# Designing a minibinder against osmotically inducible protein C

The target is osmotically inducible protein C from Alphaproteobacteria.

Target sequence: MTATTPKSEVTMSMSATGETHARTKINIRDVSSIIDEPEVRGGTNQGLTPTETLMASLIGCTNVISKRIAHKMGIELGEMDIQLSAKFDRRGTMLEEEIDVPFPSVTMDIEIDTNASEAQMSALKTDLAKYCPIAKVLRGSGVEIIENWIVNPL

Starting binder sequence: DNVDFSGFASYRAYLIDFAERIIEEMRDAMRAQGFSDELIEKFEKFFRERVDKALSKEKDYTEAQALLRVKKFRSFREQFQQAHGVDPV

Folding the sequences together gives this model.
């Protein structure tokens, strides 16, 4: 008996060069990006740090998945404004202590313009938690994600 | 810190005043900590740009929207302090 790869599974392939102790150049498709550090930590401040990149992926996933759900529901989402703050225990990256859950909590304050009813927005928020892969990975690792929504009419 | 909007003509008026108070407090704190005028000016530019975006809507704000913006302005200050090693105000 052999296990098979599900038809829905795809492989993401990317390459990278560790250019310095602080800079990593990422390449995928015809796109490149720099993961860096601020100058005070020996970087060049030309890209997000590794932890900032993780948080940015949650922000981007939140925007994209919300809009995909809205499209399927037949509602319009306008400008989405997201403010994020994260609690982060630096002792692991400082090589001082093993930290099981380095990001114990993340808060997103989300302001959105929409023609959705209150019931439709409630359904959208439920589906966002159900379908956003980045949020699922973070919650599965022990991160508490707190979402504070302010919903405005278009 | 408690937020008191009384005494202002609008939530927008409060927010403008609050942003200016943050700039004054941060300027004074950075000078006391020995930071250069160049870095202080960098803070003011960083902060004003983000405040301008947060206050870009034409309609007046509700109380909930104003409270969110108070939280945002504090966060902008905190982001700069963390990036440049500035001690909390």
């Amino acid at each position: 008996m052999t296990a098979t790869t599900p038809k829905s599974e795809v492989t993401m392939s990317m390459s990278a060069t560790g250019e310095t102790h602080a800079r990593t150049k990422i390449n995928i498709r015809d796109v490149s990006s720099i993961i860096d550090e601020p100058e005070v930590r020996g970087g060049t401040n030309q890209g997000l740090t590794p932890t900032e990149t993780l948080m940015a992926s949650l922000i981007g996933c939140t925007n994209v998945i919300s809009k995909r759900i809205a499209h399927k529901m037949g509602i319009e989402l306008g400008e989405m404004d997201i403010q994020l703050s994260a609690k982060f225990d630096r002792r692991g990256t400082m090589l001082e202590e093993e930290i099981d859950v380095p990001f114990p909590s993340v808060t997103m304050d989300i302001e959105i313009d929409t023609n959705a009813s209150e019931a439709q927005m409630s359904a959208l928020k439920t589906d966002l938690a159900k379908y956003c892969p980045i949020a699922k990975v973070l919650r599965g690792s022990g991160v508490e994600i707190i979402e504070n929504w302010i919903v405005n009419p278009l | 810190d408690n937020v008191d909007f009384s005494g202002f003509a609008s939530y927008r008026a409060y927010l403008i005043d609050f942003a200016e108070r943050i700039i004054e407090e941060m300027r004074d704190a950075m000078r006391a900590q020995g930071f250069s005028d160049e870095l202080i000016e960098k803070f003011e530019k960083f902060f004003r740009e983000r405040v301008d975006k947060a206050l870009s809507k034409e309609k007046d704000y509700t109380e909930a929207q104003a409270l969110l913006r108070v939280k945002k302005f504090r966060s902008f200050r905190e982001q700069f302090q963390q990036a440049h090693g500035v001690d909390p105000v």

All structures and binding changes here are computed by a prediction model, not measured.

## Trial 1: K72R

When introduced into the starting binder, K72R is predicted to impair binding to the target. K72, on the binder's third helix, forms a salt bridge with target D81 and rests against target Q83, both strand residues. Arginine keeps the positive charge, yet the variant cannot be placed on the target with confidence. Charge alone evidently does not settle the matter in this background, and the contacts do not explain the loss. The starting design remains the template, the best design so far and the base for the next edit.

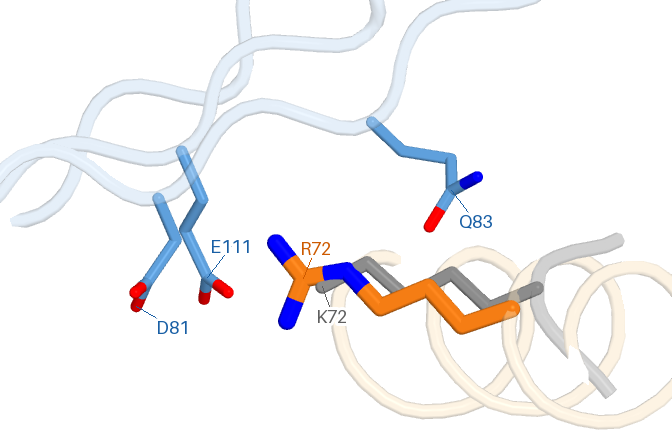
Binder edit K72R beside target D81, Q83 and E111, with the old side chain in gray, the new one in orange and target residues in blue. Dashes in these pictures mark polar contacts in a single prediction; a bond that most other predictions lack is treated as absent in the text.

## Trial 2: K53D/K72L

In the presence of K53D/K72L, modelled binding appears diminished. Binder K53, on helix 2, only grazes target E79, and aspartate would bring a like charge near that acid. Leucine at binder position 72 cannot keep the salt bridge to target D81. Either edit could be responsible, and the variant has no reliable pose to inspect. Neither is kept.

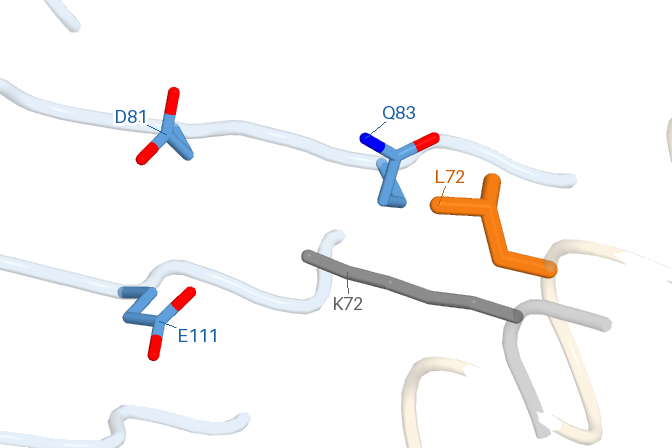
Binder edit K72L with target D81, Q83 and E111.

## Trial 3: A64S/R69D

The A64S/R69D change is predicted to hurt binding. On binder helix 3, A64 makes marginal contact with target I150, while R69 pairs with target E111. The variant's placement is uncertain. Turning a salt bridge into a meeting of two acids is a plausible cause, although the serine's share cannot be separated. The template stands.

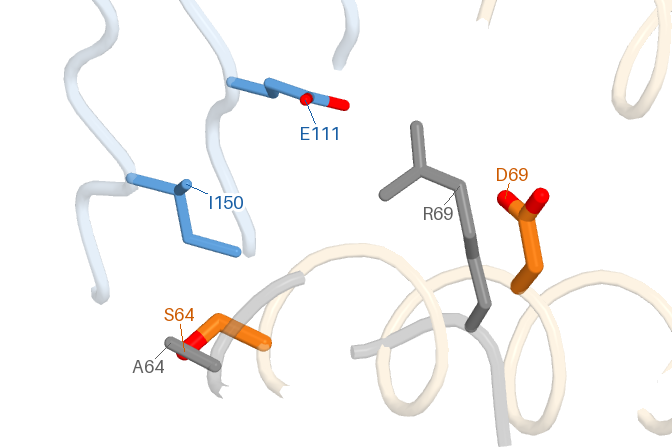
Binder edits A64S/R69D with target E111 and I150.

## Trial 4: L68Q

Should the binder carry L68Q, its affinity for the target is expected to fall. L68, on binder helix 3, lies against target D109, E111 and I150, and no dependable complex emerges with glutamine in its place. The target's isoleucine and the carbon stems of its two acids probably form a patch better suited to a nonpolar side chain than to an amide. The edit is dropped.

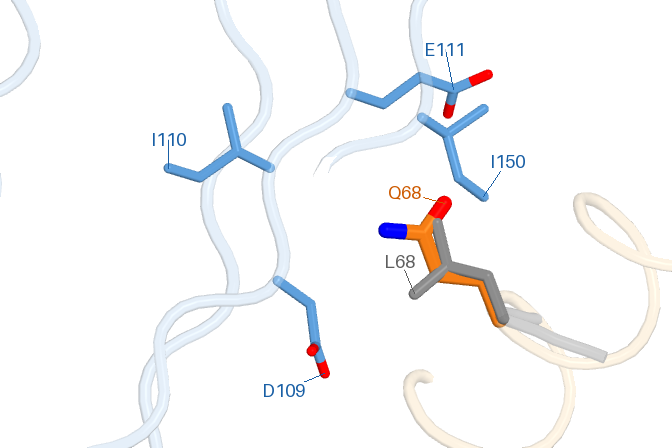
Binder edit L68Q with target D109, I110, E111 and I150.

## Trial 5: K57R/L68F

Next to the template, the K57R/L68F variant is predicted to bind the target better. K57, in a binder loop, forms a salt bridge with target D113. R57 keeps it and adds one with target E111, as arginine's broad charged head allows. Binder F68 retains the leucine's contacts and extends to target D81 and I110, which suggests that the flat ring covers more of the strand surface. Both edits gain contacts, so neither takes sole credit. This variant becomes the template.

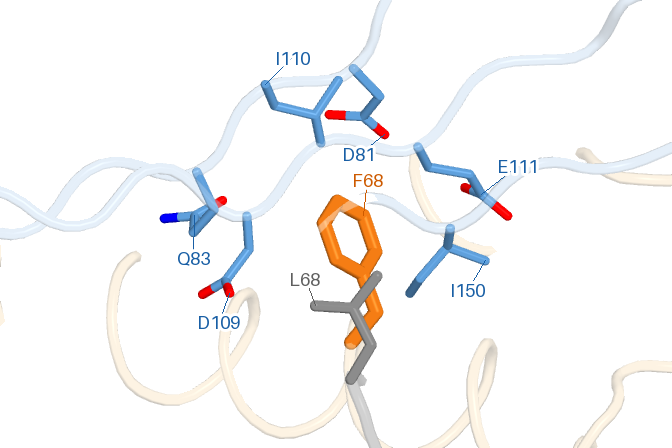
Binder edit L68F with target D81, Q83, D109, I110, E111 and I150.

## Trial 6: V70K

When introduced into the new template, V70K greatly impairs predicted binding. V70 sits on binder helix 3 without any consistent contact with the target, and the variant has no trustworthy pose, so contacts cannot explain the result. Lysine may disturb the binder's own packing. Valine stays.

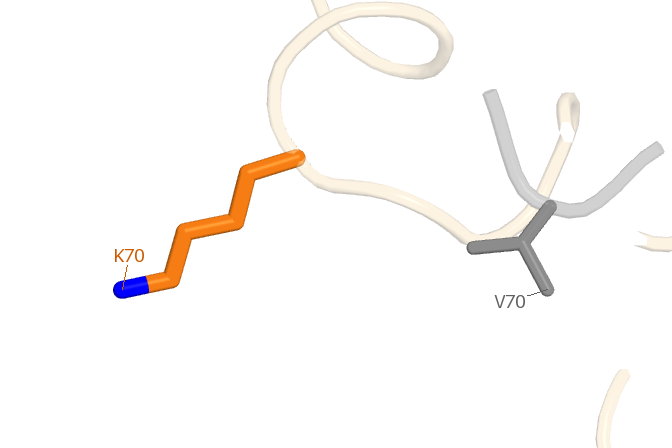
Binder edit V70K, with the variant laid onto the template's pose and no target residue near enough to draw.

## Trial 7: F68A

In the presence of F68A, computed binding appears sharply diminished. The binder's ring spans target D81, D109, I110, E111 and I150, a surface that alanine's methyl group cannot cover. The model no longer settles on a binding arrangement, which suggests that packing here anchors the interface. The template keeps F68.

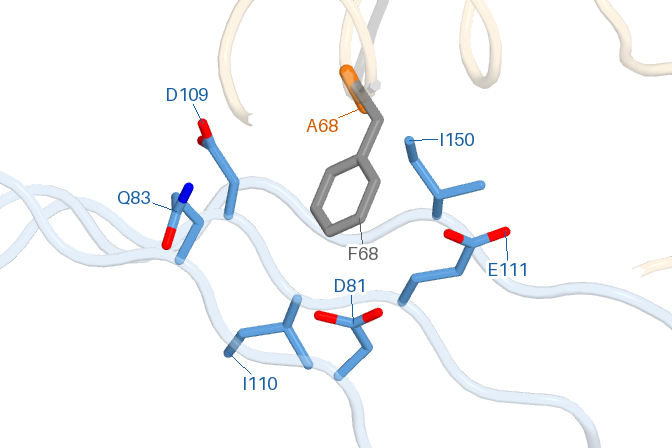
Binder edit F68A with target D81, Q83, D109, I110, E111 and I150.

## Trial 8: K71E/A83L

The K71E/A83L change is predicted to hurt binding severely. On binder helix 3, K71 lies along target D109 and forms a salt bridge with it, whereas A83 just brushes target P38. Glutamate would be expected to repel target D109, and the larger leucine might crowd the edge of the interface. With two edits and no reliable pose, both remain conjectures. Neither edit is carried forward.

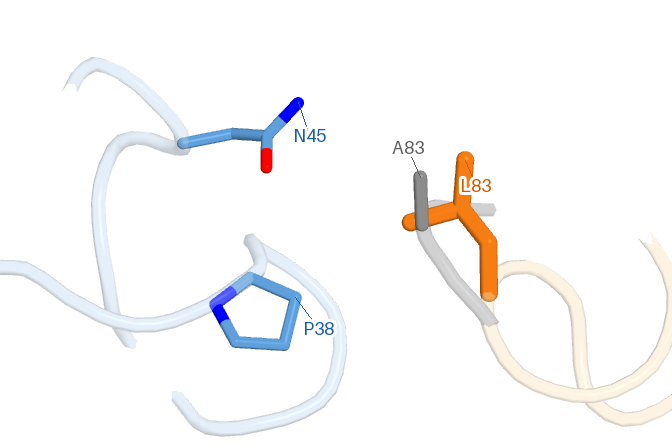
Binder edit A83L with target P38 and N45.

## Trial 9: F68S/H84F

Should the binder carry F68S/H84F, its predicted affinity falls steeply. Serine replaces the broadly packed ring of binder F68 with a small polar group. H84, further along binder helix 3, has only a glancing contact with V40 in a target loop. The variant cannot be positioned with confidence. Given trial 7, losing the ring could be enough, but H84F is not tested alone. The template is unchanged.

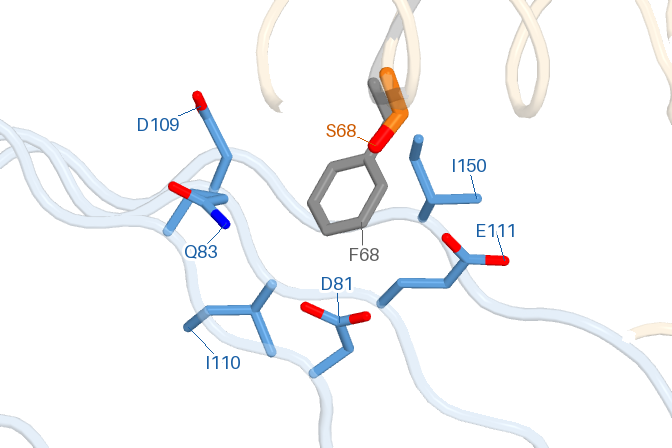
Binder edit F68S with target D81, Q83, D109, I110, E111 and I150.

## Trial 10: E58Y

Compared with the template, the E58Y variant binds better in the prediction. E58, in the binder loop, has no lasting contact with the target. Y58 lies against target E111 and D113 and hydrogen bonds to target D113 and N152. The gain plausibly comes from replacing a negative charge near an acidic surface with a ring that packs and a hydroxyl that bonds. Elsewhere, binder R57 gains a hydrogen bond to the backbone of target E79, while binder S75 loses its bond to target Q83. E58Y joins the template.

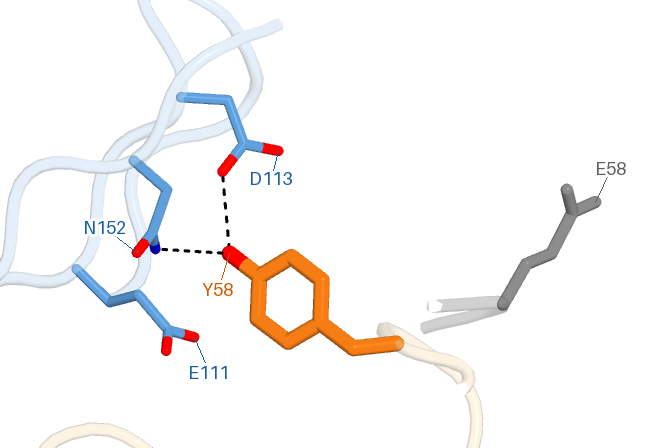
Binder edit E58Y with target E111, D113 and N152.

## Trial 11: F68N

When introduced into this template, F68N is predicted to impair binding greatly. Binder F68 now touches target D81, Q83, D109, E111 and I150, of which asparagine reaches only I150. Binder S75 recovers its hydrogen bond to target Q83, evidently without making up the difference. A smaller, polar side chain again seems unable to cover this patch. The edit is dropped.

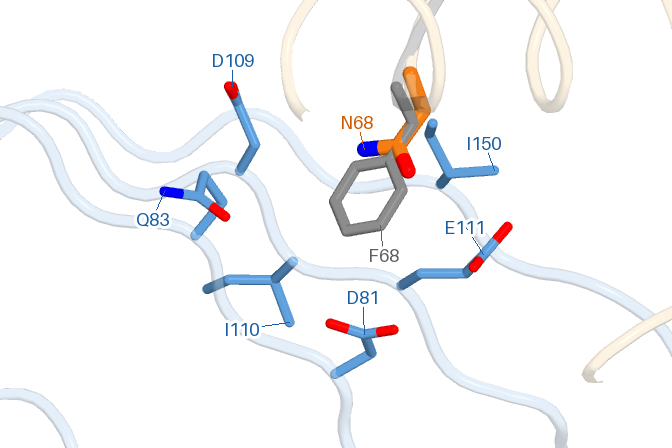
Binder edit F68N with target D81, Q83, D109, I110, E111 and I150.

## Trial 12: F68I/K72R

With F68I/K72R present, modelled binding appears diminished. Of the ring's contacts, binder I68 keeps only target I150. Binder R72 still leans on target Q83, but pairs with target E111 instead of D81. Binder R57 makes the opposite switch, from target E111 to D81, and binder K53 gains a salt bridge with target E79. The reduced packing suggests that shape matters at position 68 as well as nonpolar character, though K72R may contribute to the loss. Neither edit is kept.

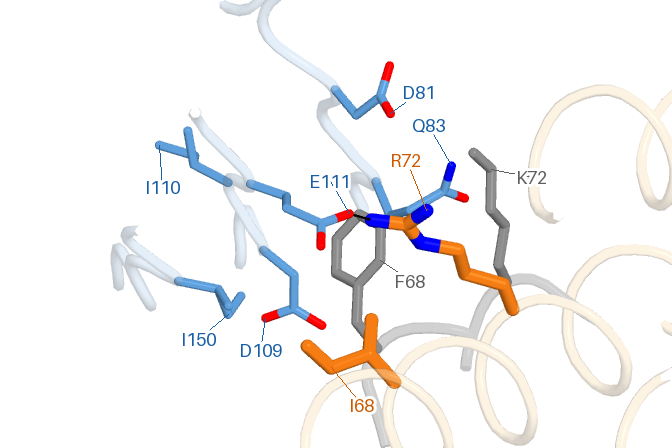
Binder edits F68I/K72R with target D81, Q83, D109, I110, E111 and I150.

## Trial 13: Y58H/R69N

The Y58H/R69N change hurts predicted binding. Binder H58 hydrogen bonds to target E111 but lacks the tyrosine's packing and its bonds to target D113 and N152. Binder N69, shorter than arginine and uncharged, loses the salt bridge to target E111 and finds no regular partner. Binder R57 picks up a salt bridge with target D81, which apparently does not compensate. Either edit could account for the decline, and the template stands.

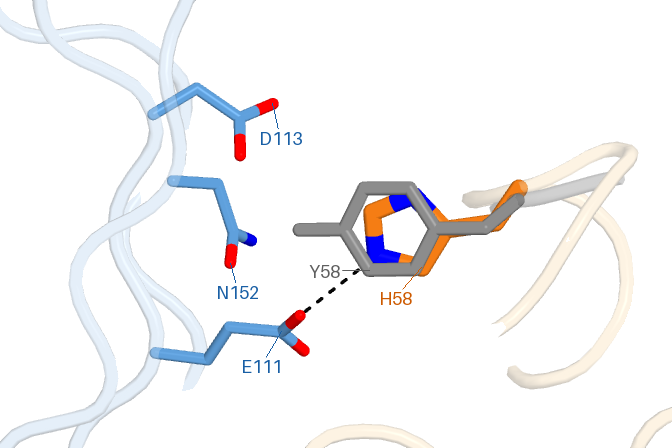
Binder edit Y58H with target E111, D113 and N152.

## Trial 14: R69S/H84N

Should the binder carry R69S/H84N, its affinity is expected to fall sharply. Serine cannot reproduce the salt bridge from binder R69 to target E111, while binder H84 has only its faint contact with target V40 to lose. No convincing pose remains. The lost charge pair is the more obvious explanation, but a role for position 84 cannot be excluded. Both edits are discarded.

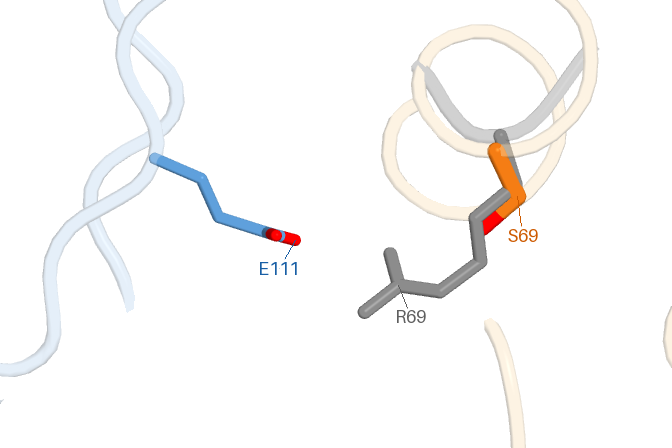
Binder edit R69S with target E111.

## Trial 15: K72R/F76Y

Next to the template, the K72R/F76Y variant is predicted to bind better. Binder R72 keeps the lysine's salt bridge to target D81 and its packing against target Q83, and adds a hydrogen bond to that glutamine. Position 76, on binder helix 3, makes no persistent target contact as either phenylalanine or tyrosine. The added bond may help, but K72R alone lowers predicted binding in trial 1, so any benefit seems to depend on Y76 or on the edits adopted since. Both edits are kept.

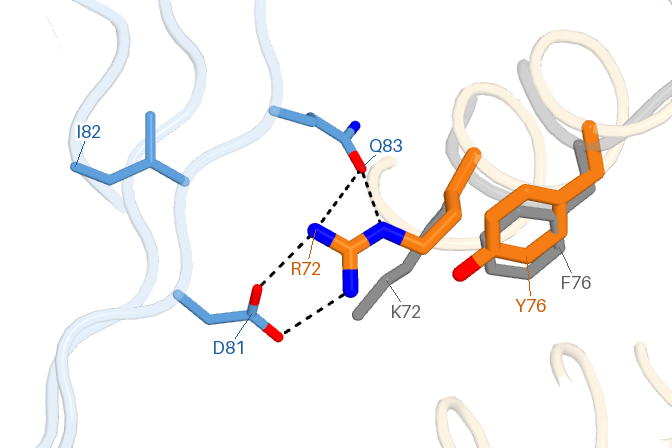
Binder edits K72R/F76Y with target D81, I82 and Q83.

## The final design

The best design is the trial 15 variant, which carries K57R/E58Y/L68F/K72R/F76Y. It is predicted to bind far better than the starting binder, and its interface is modelled with confidence.

Final binder sequence: DNVDFSGFASYRAYLIDFAERIIEEMRDAMRAQGFSDELIEKFEKFFRERVDKALSRYKDYTEAQALFRVKRFRSYREQFQQAHGVDPV

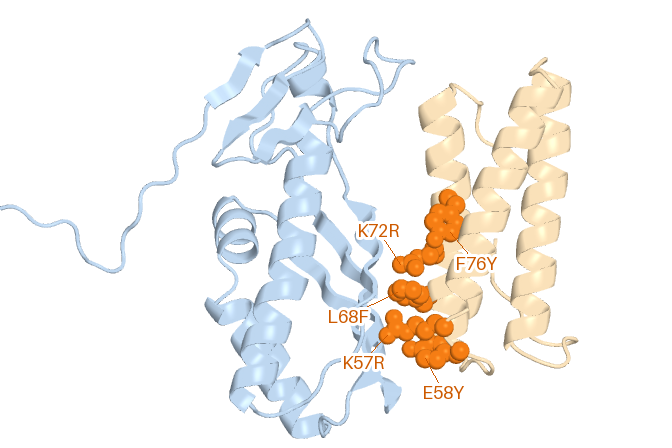
The whole final complex, with the target in pale blue, the binder in pale orange and side chains that differ from the start as orange spheres.

## What this target wants from a binder

The predictions favor a binder that presents helix 3 and a loop to the target's acidic strands, with a broad aromatic side chain at binder position 68. Phenylalanine there covers target D81, Q83, D109, E111 and I150, and its backbone hydrogen bonds to target Q83. Tyrosine at binder position 58 adds packing and hydrogen bonds around target D113 and N152, and binder Q65 also bonds to target N152.

Around these rings, the predictions favor long, positively charged side chains. Binder R57 pairs with target E111 and D113, binder R69 with target E111, binder K71 with target D109, and binder R72 with target D81. Arginine comes out ahead of lysine at position 72 only in the final combination, alongside Y76.

The predictions most clearly disfavor small or polar residues at binder position 68, and lysine at binder position 70, even though V70 has no regular partner on the target. They also argue against removing or reversing the binder's positive charges at 69, 71 and 72, although that evidence comes entirely from paired edits.